The target is a blue (type 1) copper domain-containing protein from the fungus Aureobasidium pullulans.

Target sequence: MKSYTLPIALSLFGIVNAASHSIDVGEDGLVFSPNSTTAAVGDTVTFHFYPRAHGVARSSYSSPCAAMDNGFNSGFVKVASGESNTTFTITVNNTDPIWYYCPQGDHCQAGMVGVINPPSSNDQTIGAFIVAASTAGISTVPEQVYGGVLGAEGSAGGAAVGGSSASASAAVMSFSRHRICVA

Starting binder, a 73-residue minibinder: DSSELRYFRNLVRQALQQLREARERGAGEEALRRVIERFRRFMADFLREVSADEAAAAGFTEEELAFVRRLRQ

Here is the predicted structure of the unmutated complex.
């Protein structure tokens, strides 16, 4: 008479909610705010840009201010005032640390760096990364926008590929001489 | 406005932190000068437009004010 198939499966589905994390780029100095973020697999991280011109690119811990292969790069976002309507969103695909920097001028050497999922060890910290960045050589500037989605405000909660979805997808995966990812 | 003064103060704090860390590493005078010149360039507009009295009223510490005075020289 009694069904003993518990609704355990329902409660498990209720736990698997991806979170969205926001990082402000250049609002309160040459900094990412926050500059250390913990995110679960499946979460998104959205970068919001402030004056005057900034970007976000992935580096390795050992080579601050230098773009790593197969990372991401937002390109430069120029902002006249306030917060830009342009955002850059990445998806967290594993729990490995993600180190990143601003490739604009020498902003990285000024301490404009950050980490998602910092390692638990005490020797690879955001503080140590800032110190290493301060003496790094000329920042590399990746040529292509890749590894994330340039979008309008609310891209994590809204459609990142409105109207021209094919064009936006192509811009994320590969680029030509034009920045068509915003269309 | 207060957000621009906060931005300026945060640039000063970033510079002071880098100078402290460089001194702790035993960096020479040329390396310290490069840090100072980097941040002077970032602050150029603030150094022209924000008076010492405005910075003090915004709550800059004495160390921060001394650094700003150094950059103006």
């Amino acid at each position: 008479m009694k069904s003993y198939t518990l609704p355990i499966a329902l409660s498990l589905f209720g736990i698997v909610n991806a979170a969205s994390h926001s990082i402000d780029v250049g609002e309160d100095g040459l900094v990412f705010s926050p500059n250390s973020t913990t995110a679960a697999v499946g979460d998104t991280v959205t970068f919001h840009f402030y004056p005057r011109a900034h970007g976000v690119a992935r580096s390795s811990y050992s080579s601050p201010c230098a773009a790593m292969d197969n990372g991401f790069n937002s390109g430069f976002v120029k902002v006249a005032s306030g917060e830009s309507n342009t955002t850059f969103t990445i998806t967290v695909n594993n729990t490995d640390p993600i180190w990143y920097y601003c490739p604009q001028g020498d902003h990285c050497q000024a301490g404009m760096v950050g980490v998602i999922n910092p390692p638990s060890s005490n020797d690879q910290t955001i503080g140590a990364f800032i110190v290493a960045a301060s003496t790094a050589g000329i920042s590399t500037v990746p040529e292509q926008v890749y590894g994330g989605v340039l979008g309008a405000e609310g891209s994590a909660g809204g459609a990142a590929v409105g109207g021209s979805s094919a064009s936006a997808s192509a811009a994320v995966m590969s680029f030509s001489r034009h920045r068509i990812c915003v269309a | 406005d207060s957000s621009e003064l906060r931005y300026f103060r945060n640039l000063v704090r970033q510079a002071l932190q880098q100078l402290r860390e460089a001194r702790e590493r035993g960096a020479g005078e040329e390396a310290l000068r490069r840090v100072i010149e980097r941040f002077r360039r970032f602050m150029a507009d603030f150094l022209r437009e924000v008076s010492a009295d405005e910075a003090a009223a915004a709550g800059f510490t004495e160390e921060e004010l001394a650094f700003v005075r150094r950059l103006r020289q």

The site combines a target loop, E27 to L30, with the stretch from D106 to A110 and a helix bearing V131. It offers acidic side chains, exposed backbone and small nonpolar patches. The binder's first helix runs from the loop toward V131, while its second faces L30 and the D106 to A110 stretch.

All structures and binding outcomes here come from prediction, not measurement. Each variant is built on the best design so far, called the template.

## Variant 1: E21L and A27K

Are E21L and A27K likely to make the binder stickier toward the target?

Result: No, binding is likely about unchanged, and the template stays. In the first helix, E21 rests against target V131, whereas L21 meets G127 and I130. The binder's loop residue 27, previously without a lasting contact, reaches V131 as lysine. The binder shifts, and its Q18 gains target I130 but loses a hydrogen bond to A110. Gains and losses may simply cancel.

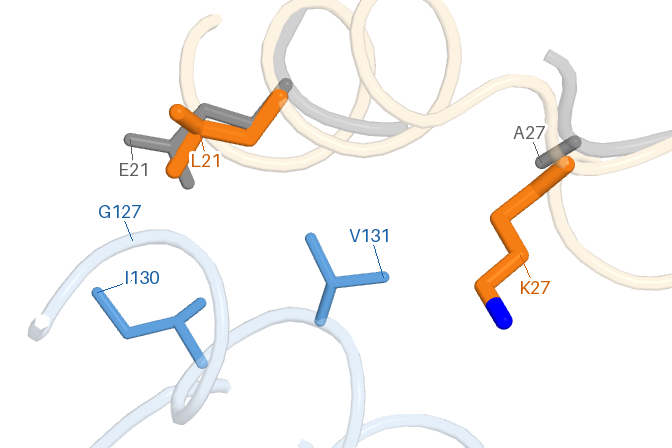
E21L and A27K near target G127, I130 and V131, with the old binder laid onto the new pose, old side chains gray, new ones orange and target residues blue. Each close-up shows one of several predicted models, with close polar atoms joined by dashes; a bond that most other predictions lack is treated as absent in the text.

## Variant 2: R25H

Is the R25H variant predicted to bind less well than the template?

Result: Yes, less well. Binder R25, in the first helix, only grazes target V131, S134 and T135. Histidine settles against G127 and A128, but the binder moves, and its Y7 and Q18 lose their packing against target D28 and A110, respectively. The local gain seems to cost more elsewhere.

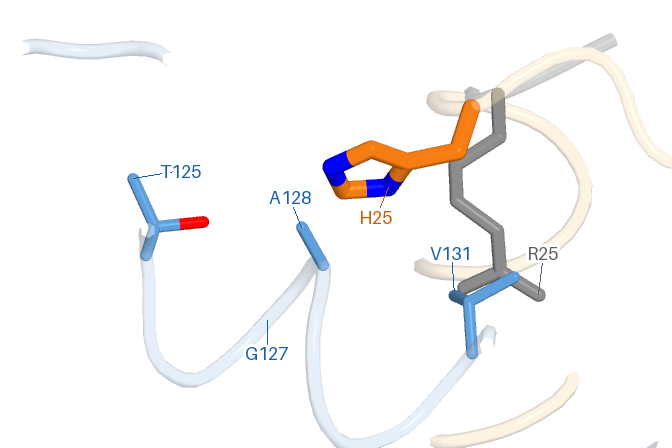
R25H with target T125, G127, A128 and V131, the old binder laid onto the new pose.

## Variant 3: Y7A

Is Y7A expected to compromise recognition of the target?

Result: Yes, predicted recognition is severely compromised. Binder Y7, in the first helix, lies across target E27, D28 and G29. With alanine, the binder cannot be placed reliably. Glycine leaves backbone open to a flat aromatic ring, and a methyl group probably cannot cover that surface.

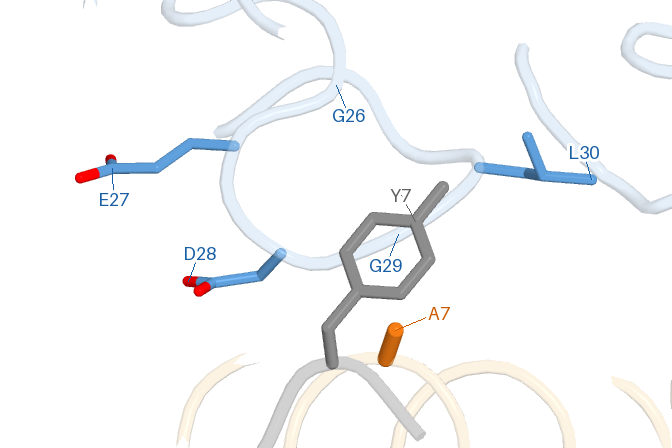
Y7A beside the target loop from G26 to L30.

## Variant 4: F39L and R41H

Are F39L and R41H neutral as far as predicted binding goes?

Result: No, they are predicted to be highly detrimental. In the second helix, F39 touches target A110 and R41 forms a salt bridge with D106. Neither replacement holds a contact, and the binder shifts, losing the salt bridge from its R6 to target D28 while gaining one from E4 to target R52. Histidine is shorter than arginine and mostly uncharged, so it plausibly suits D106 poorly, though either mutation could drive the decline.

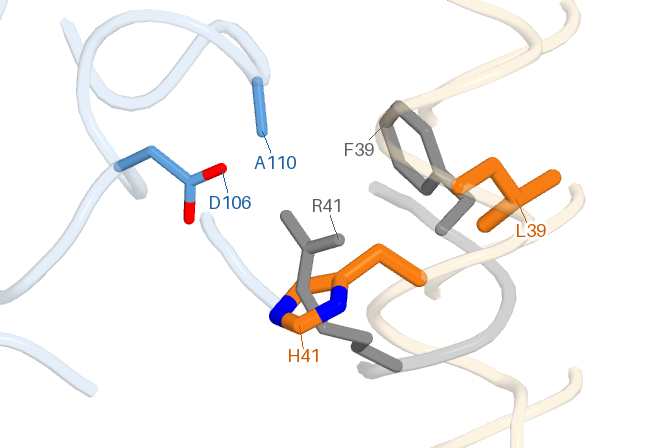
R41H and F39L with target D106 and A110.

## Variant 5: Y7Q and E21W

Are Y7Q and E21W likely to make the binder stickier?

Result: No, likely far less sticky. Binder Q7 merely brushes the loop that tyrosine covers, while W21 keeps target V131 and adds I130. Losing the ring at position 7 is the likelier cause, given Y7A, but the two effects are not separated.

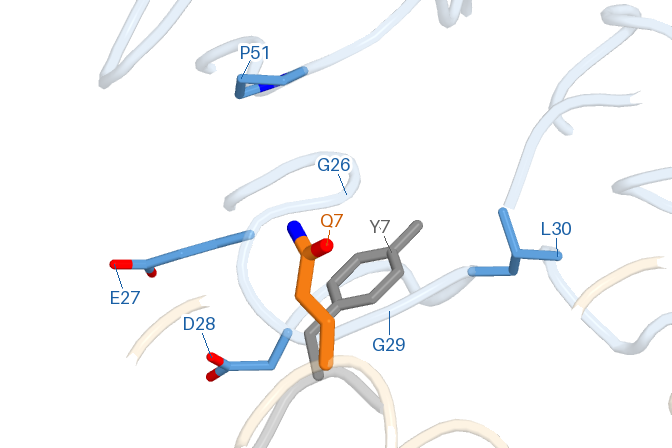
Y7Q with target G26 to L30 and P51.

## Variant 6: N10Y and Q18A

Is the variant with N10Y and Q18A expected to bind less well than the template?

Result: Yes, far less well, and no dependable binding arrangement emerges. Both original residues reach from the first helix to hydrogen-bond with target backbone, N10 at D28 and Q18 at Q109 and A110. Alanine's side chain cannot make such bonds, and tyrosine is probably too long to replace asparagine. Either loss could be responsible.

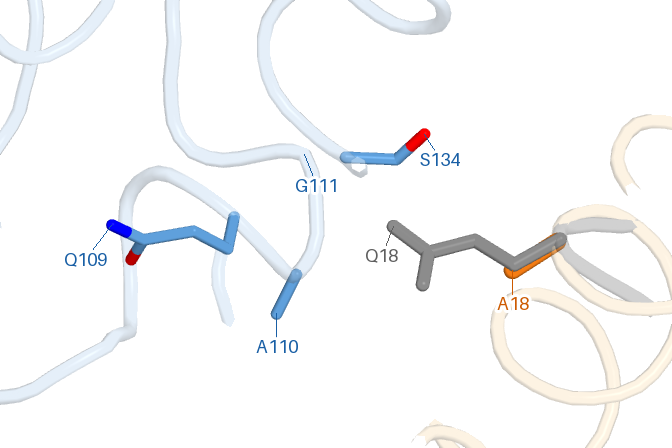
Q18A with target Q109, A110, G111 and S134, the variant laid onto the template's pose.

## Variant 7: Y7M

Does Y7M compromise modelled recognition of the target?

Result: Yes, severely. Of the tyrosine's partners on the target loop, methionine keeps only G29. Binder L11 picks up G29 and D45 pairs with target R52, but these gains do not compensate. A sizeable nonpolar side chain is apparently not enough at position 7, which suggests that the ring's shape matters.

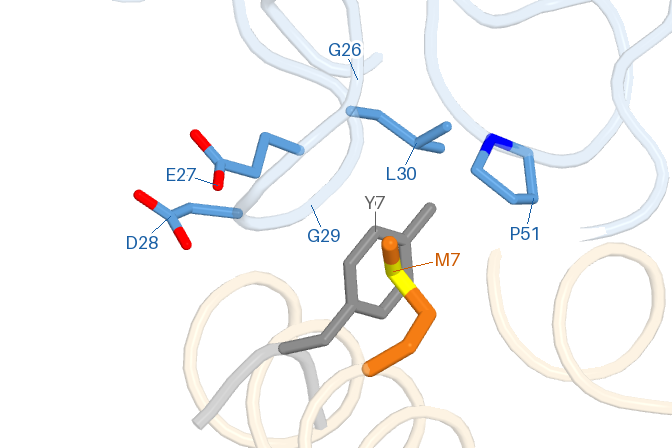
Y7M with target G26 to L30 and P51.

## Variant 8: Q14Y

Is Q14Y a neutral change for predicted binding?

Result: No, it is predicted to be very detrimental. From the middle of the first helix, Q14 hydrogen-bonds to the backbone of target L30 and A110, linking two parts of the site. The tyrosine variant has no trustworthy placement. A bulky, rigid ring probably cannot reproduce the bridge made by an amide, which both donates and accepts hydrogen bonds.

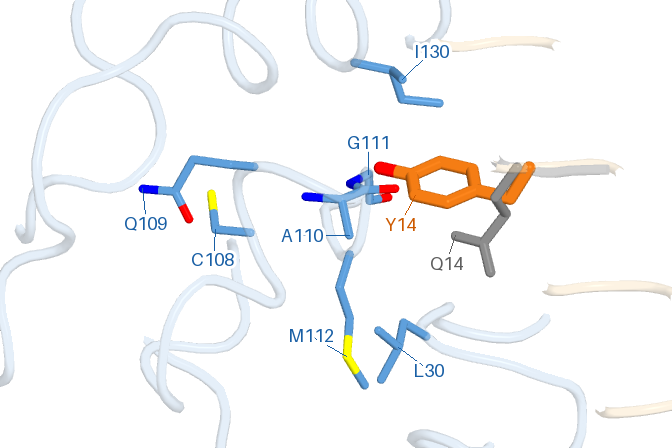
Q14Y with target L30, C108 to M112 and I130, the variant laid onto the template's pose.

## Variant 9: R25A and F42Q

Are R25A and F42Q likely to make the binder stickier?

Result: No, likely much less sticky, and the binder's position becomes uncertain. Binder R25 hardly reaches the target, whereas F42, in the second helix, nestles among target L30, D106, H107 and A110. Putting a polar amide against that partly nonpolar patch is a plausible cause, although R25A may contribute.

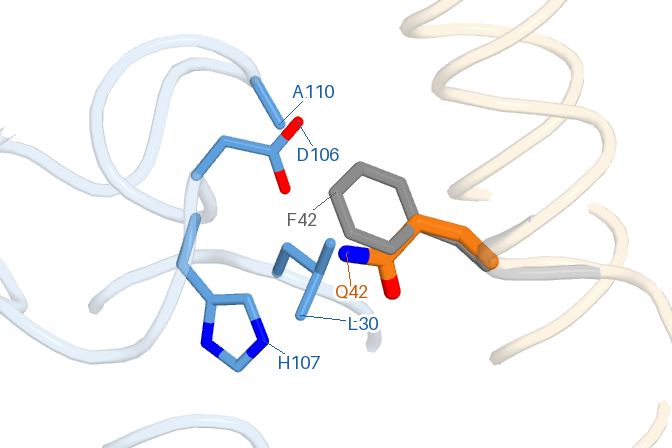
F42Q with target L30, D106, H107 and A110, the variant laid onto the template's pose.

## Variant 10: E21D and F39L

Is the variant with E21D and F39L predicted to bind less well than the template?

Result: Yes, much less well. The mutations shorten the binder side chains that touch target V131 and A110, respectively, and no reliable complex is found. F39L now appears in two large declines, which casts suspicion on it without isolating it.

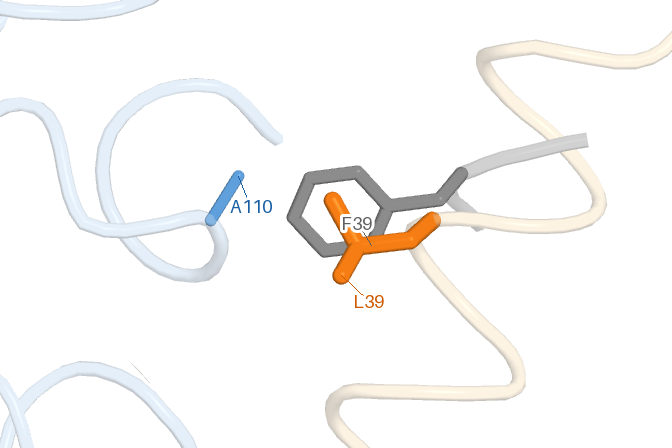
F39L with target A110.

## Variant 11: Q14I

Is Q14I expected to compromise recognition?

Result: Yes, predicted recognition suffers greatly, and the binder finds no convincing position. Isoleucine might seem a good neighbour for target L30, but its side chain cannot hydrogen-bond to the backbone of L30 or A110. Together with Q14Y, this suggests that binder position 14 needs glutamine's reach and polar tip.

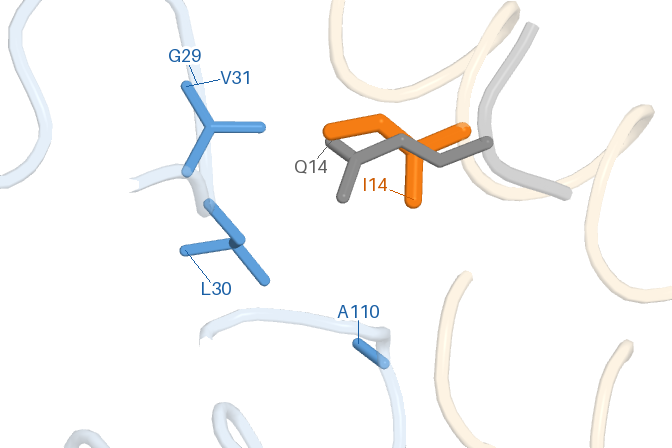
Q14I with target G29, L30, V31 and A110.

## Variant 12: F42L and F46Y

Are F42L and F46Y neutral as far as predicted binding goes?

Result: No, they are predicted to be beneficial, and this variant becomes the template. In the second helix, L42 keeps target L30 but gives up D106, H107 and A110. Position 46 has no consistent contact before or after. The contacts do not explain the gain, and neither mutation can take sole credit. Unlike glutamine, however, leucine keeps position 42 nonpolar.

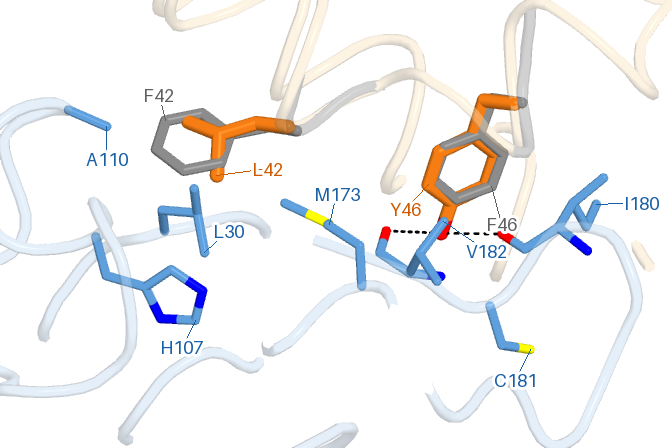
F42L and F46Y with target L30, H107, A110 and I180 to V182, the old binder laid onto the new pose.

## Variant 13: S3A

Is S3A likely to make the binder stickier?

Result: No, binding is likely about the same, so S3 stays. Neither serine nor alanine at this early position in the first helix keeps hold of the target, so removing the hydroxyl presumably changes little at the interface.

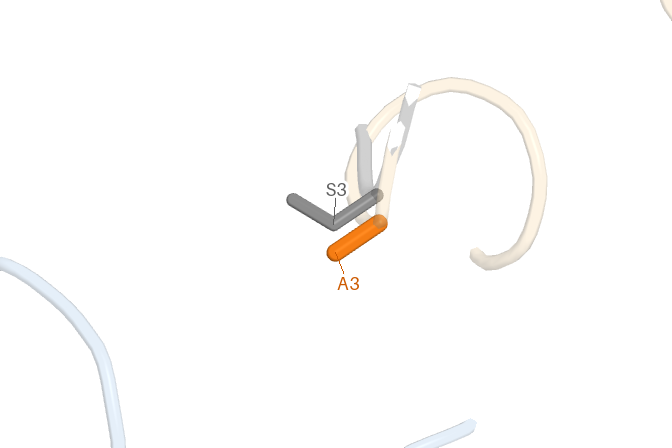
S3A, with no target residue close enough to be drawn.

## Variant 14: E4A

Is the E4A variant expected to bind less well than the template?

Result: No, about as well, and the template is retained. Binder E4 has no stable partner in the template. Alanine touches target F175 as the binder shifts, but this small nonpolar contact brings no clear predicted benefit.

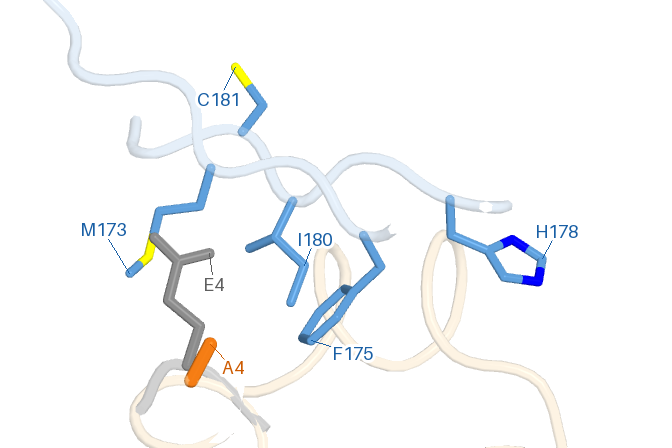
E4A with target M173, F175, H178, I180 and C181.

## Variant 15: Y7L and R38L

Do Y7L and R38L compromise modelled recognition?

Result: Yes, it is compromised. Binder L7 leaves the E27 to G29 loop and only skims target P51 and R52. In the second helix, L38 still meets target D106, Q109 and A110 but lacks arginine's hydrogen bond to the S134 backbone. Binder N10 and Q18 also lose backbone hydrogen bonds, although Q14 gains one. The decline fits the other Y7 replacements, but R38L's share is unknown.

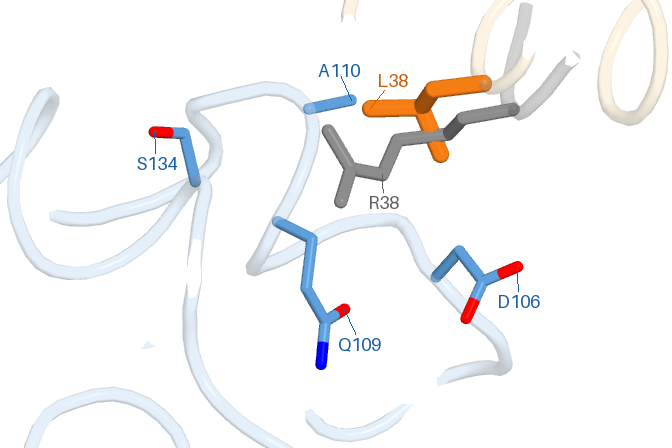
R38L with target D106, Q109, A110 and S134.

## Variant 16: Q18L

Is Q18L a neutral change for predicted binding?

Result: No, it is predicted to be beneficial, and it joins the template. Binder Q18 hydrogen-bonds to the backbone of target Q109 and A110, whereas leucine lies against I130, V131 and S134 on the target helix. Binder Q14 gains contact with target V31 and a hydrogen bond to A110, and R25 reaches target A128. Covering a largely nonpolar patch probably outweighs the lost bonds, especially with Q14 engaging A110.

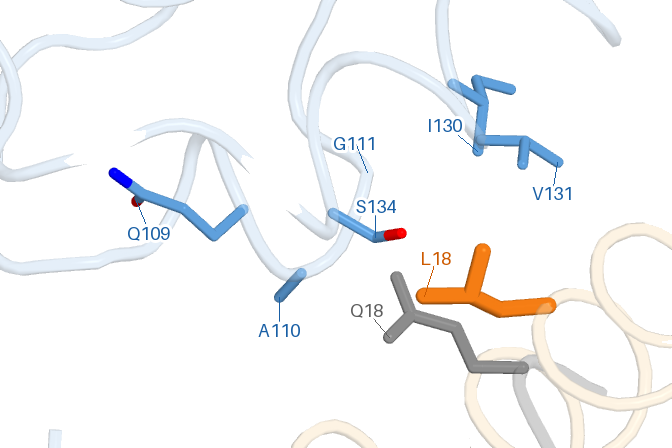
Q18L with target Q109 to G111, I130, V131 and S134.

## What the predictions favor

The best design overall carries Q18L, F42L and F46Y. It is predicted to bind better than the starting binder, with a confidently modelled interface.

Final sequence: DSSELRYFRNLVRQALQLLREARERGAGEEALRRVIERFRRLMADYLREVSADEAAAAGFTEEELAFVRRLRQ

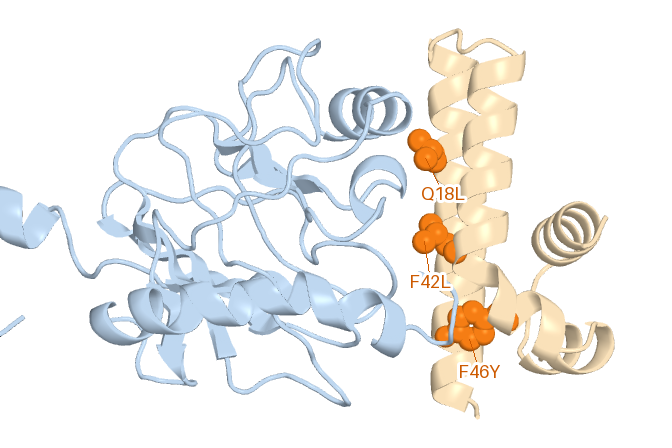
The final complex, with the target pale blue, the binder pale orange and the side chains that differ from the start as orange spheres.

On the binder's first helix, the predictions most clearly favor tyrosine at 7, covering target D28 and G29, and glutamine at 14, bridging the backbone of L30 and A110. At 18 they prefer leucine to glutamine, facing target I130 and V131. Binder N10 adds a hydrogen bond to the D28 backbone, though it is never changed alone.

On the second helix, they favor a nonpolar residue at 42 against target L30, with leucine doing well alongside Y46, which touches target I180 in the final complex. They also support keeping F39 against target A110, and R38 and R41 beside the acidic D106, although this evidence comes from paired mutations.

Binder positions 3 and 4 tolerate alanine. The predictions argue against removing the ring at 7, replacing the amide at 14, putting histidine at 25 and, less certainly, making 42 polar. They favor added nonpolar contact with the target helix when the hold on the target loop and A110 is preserved.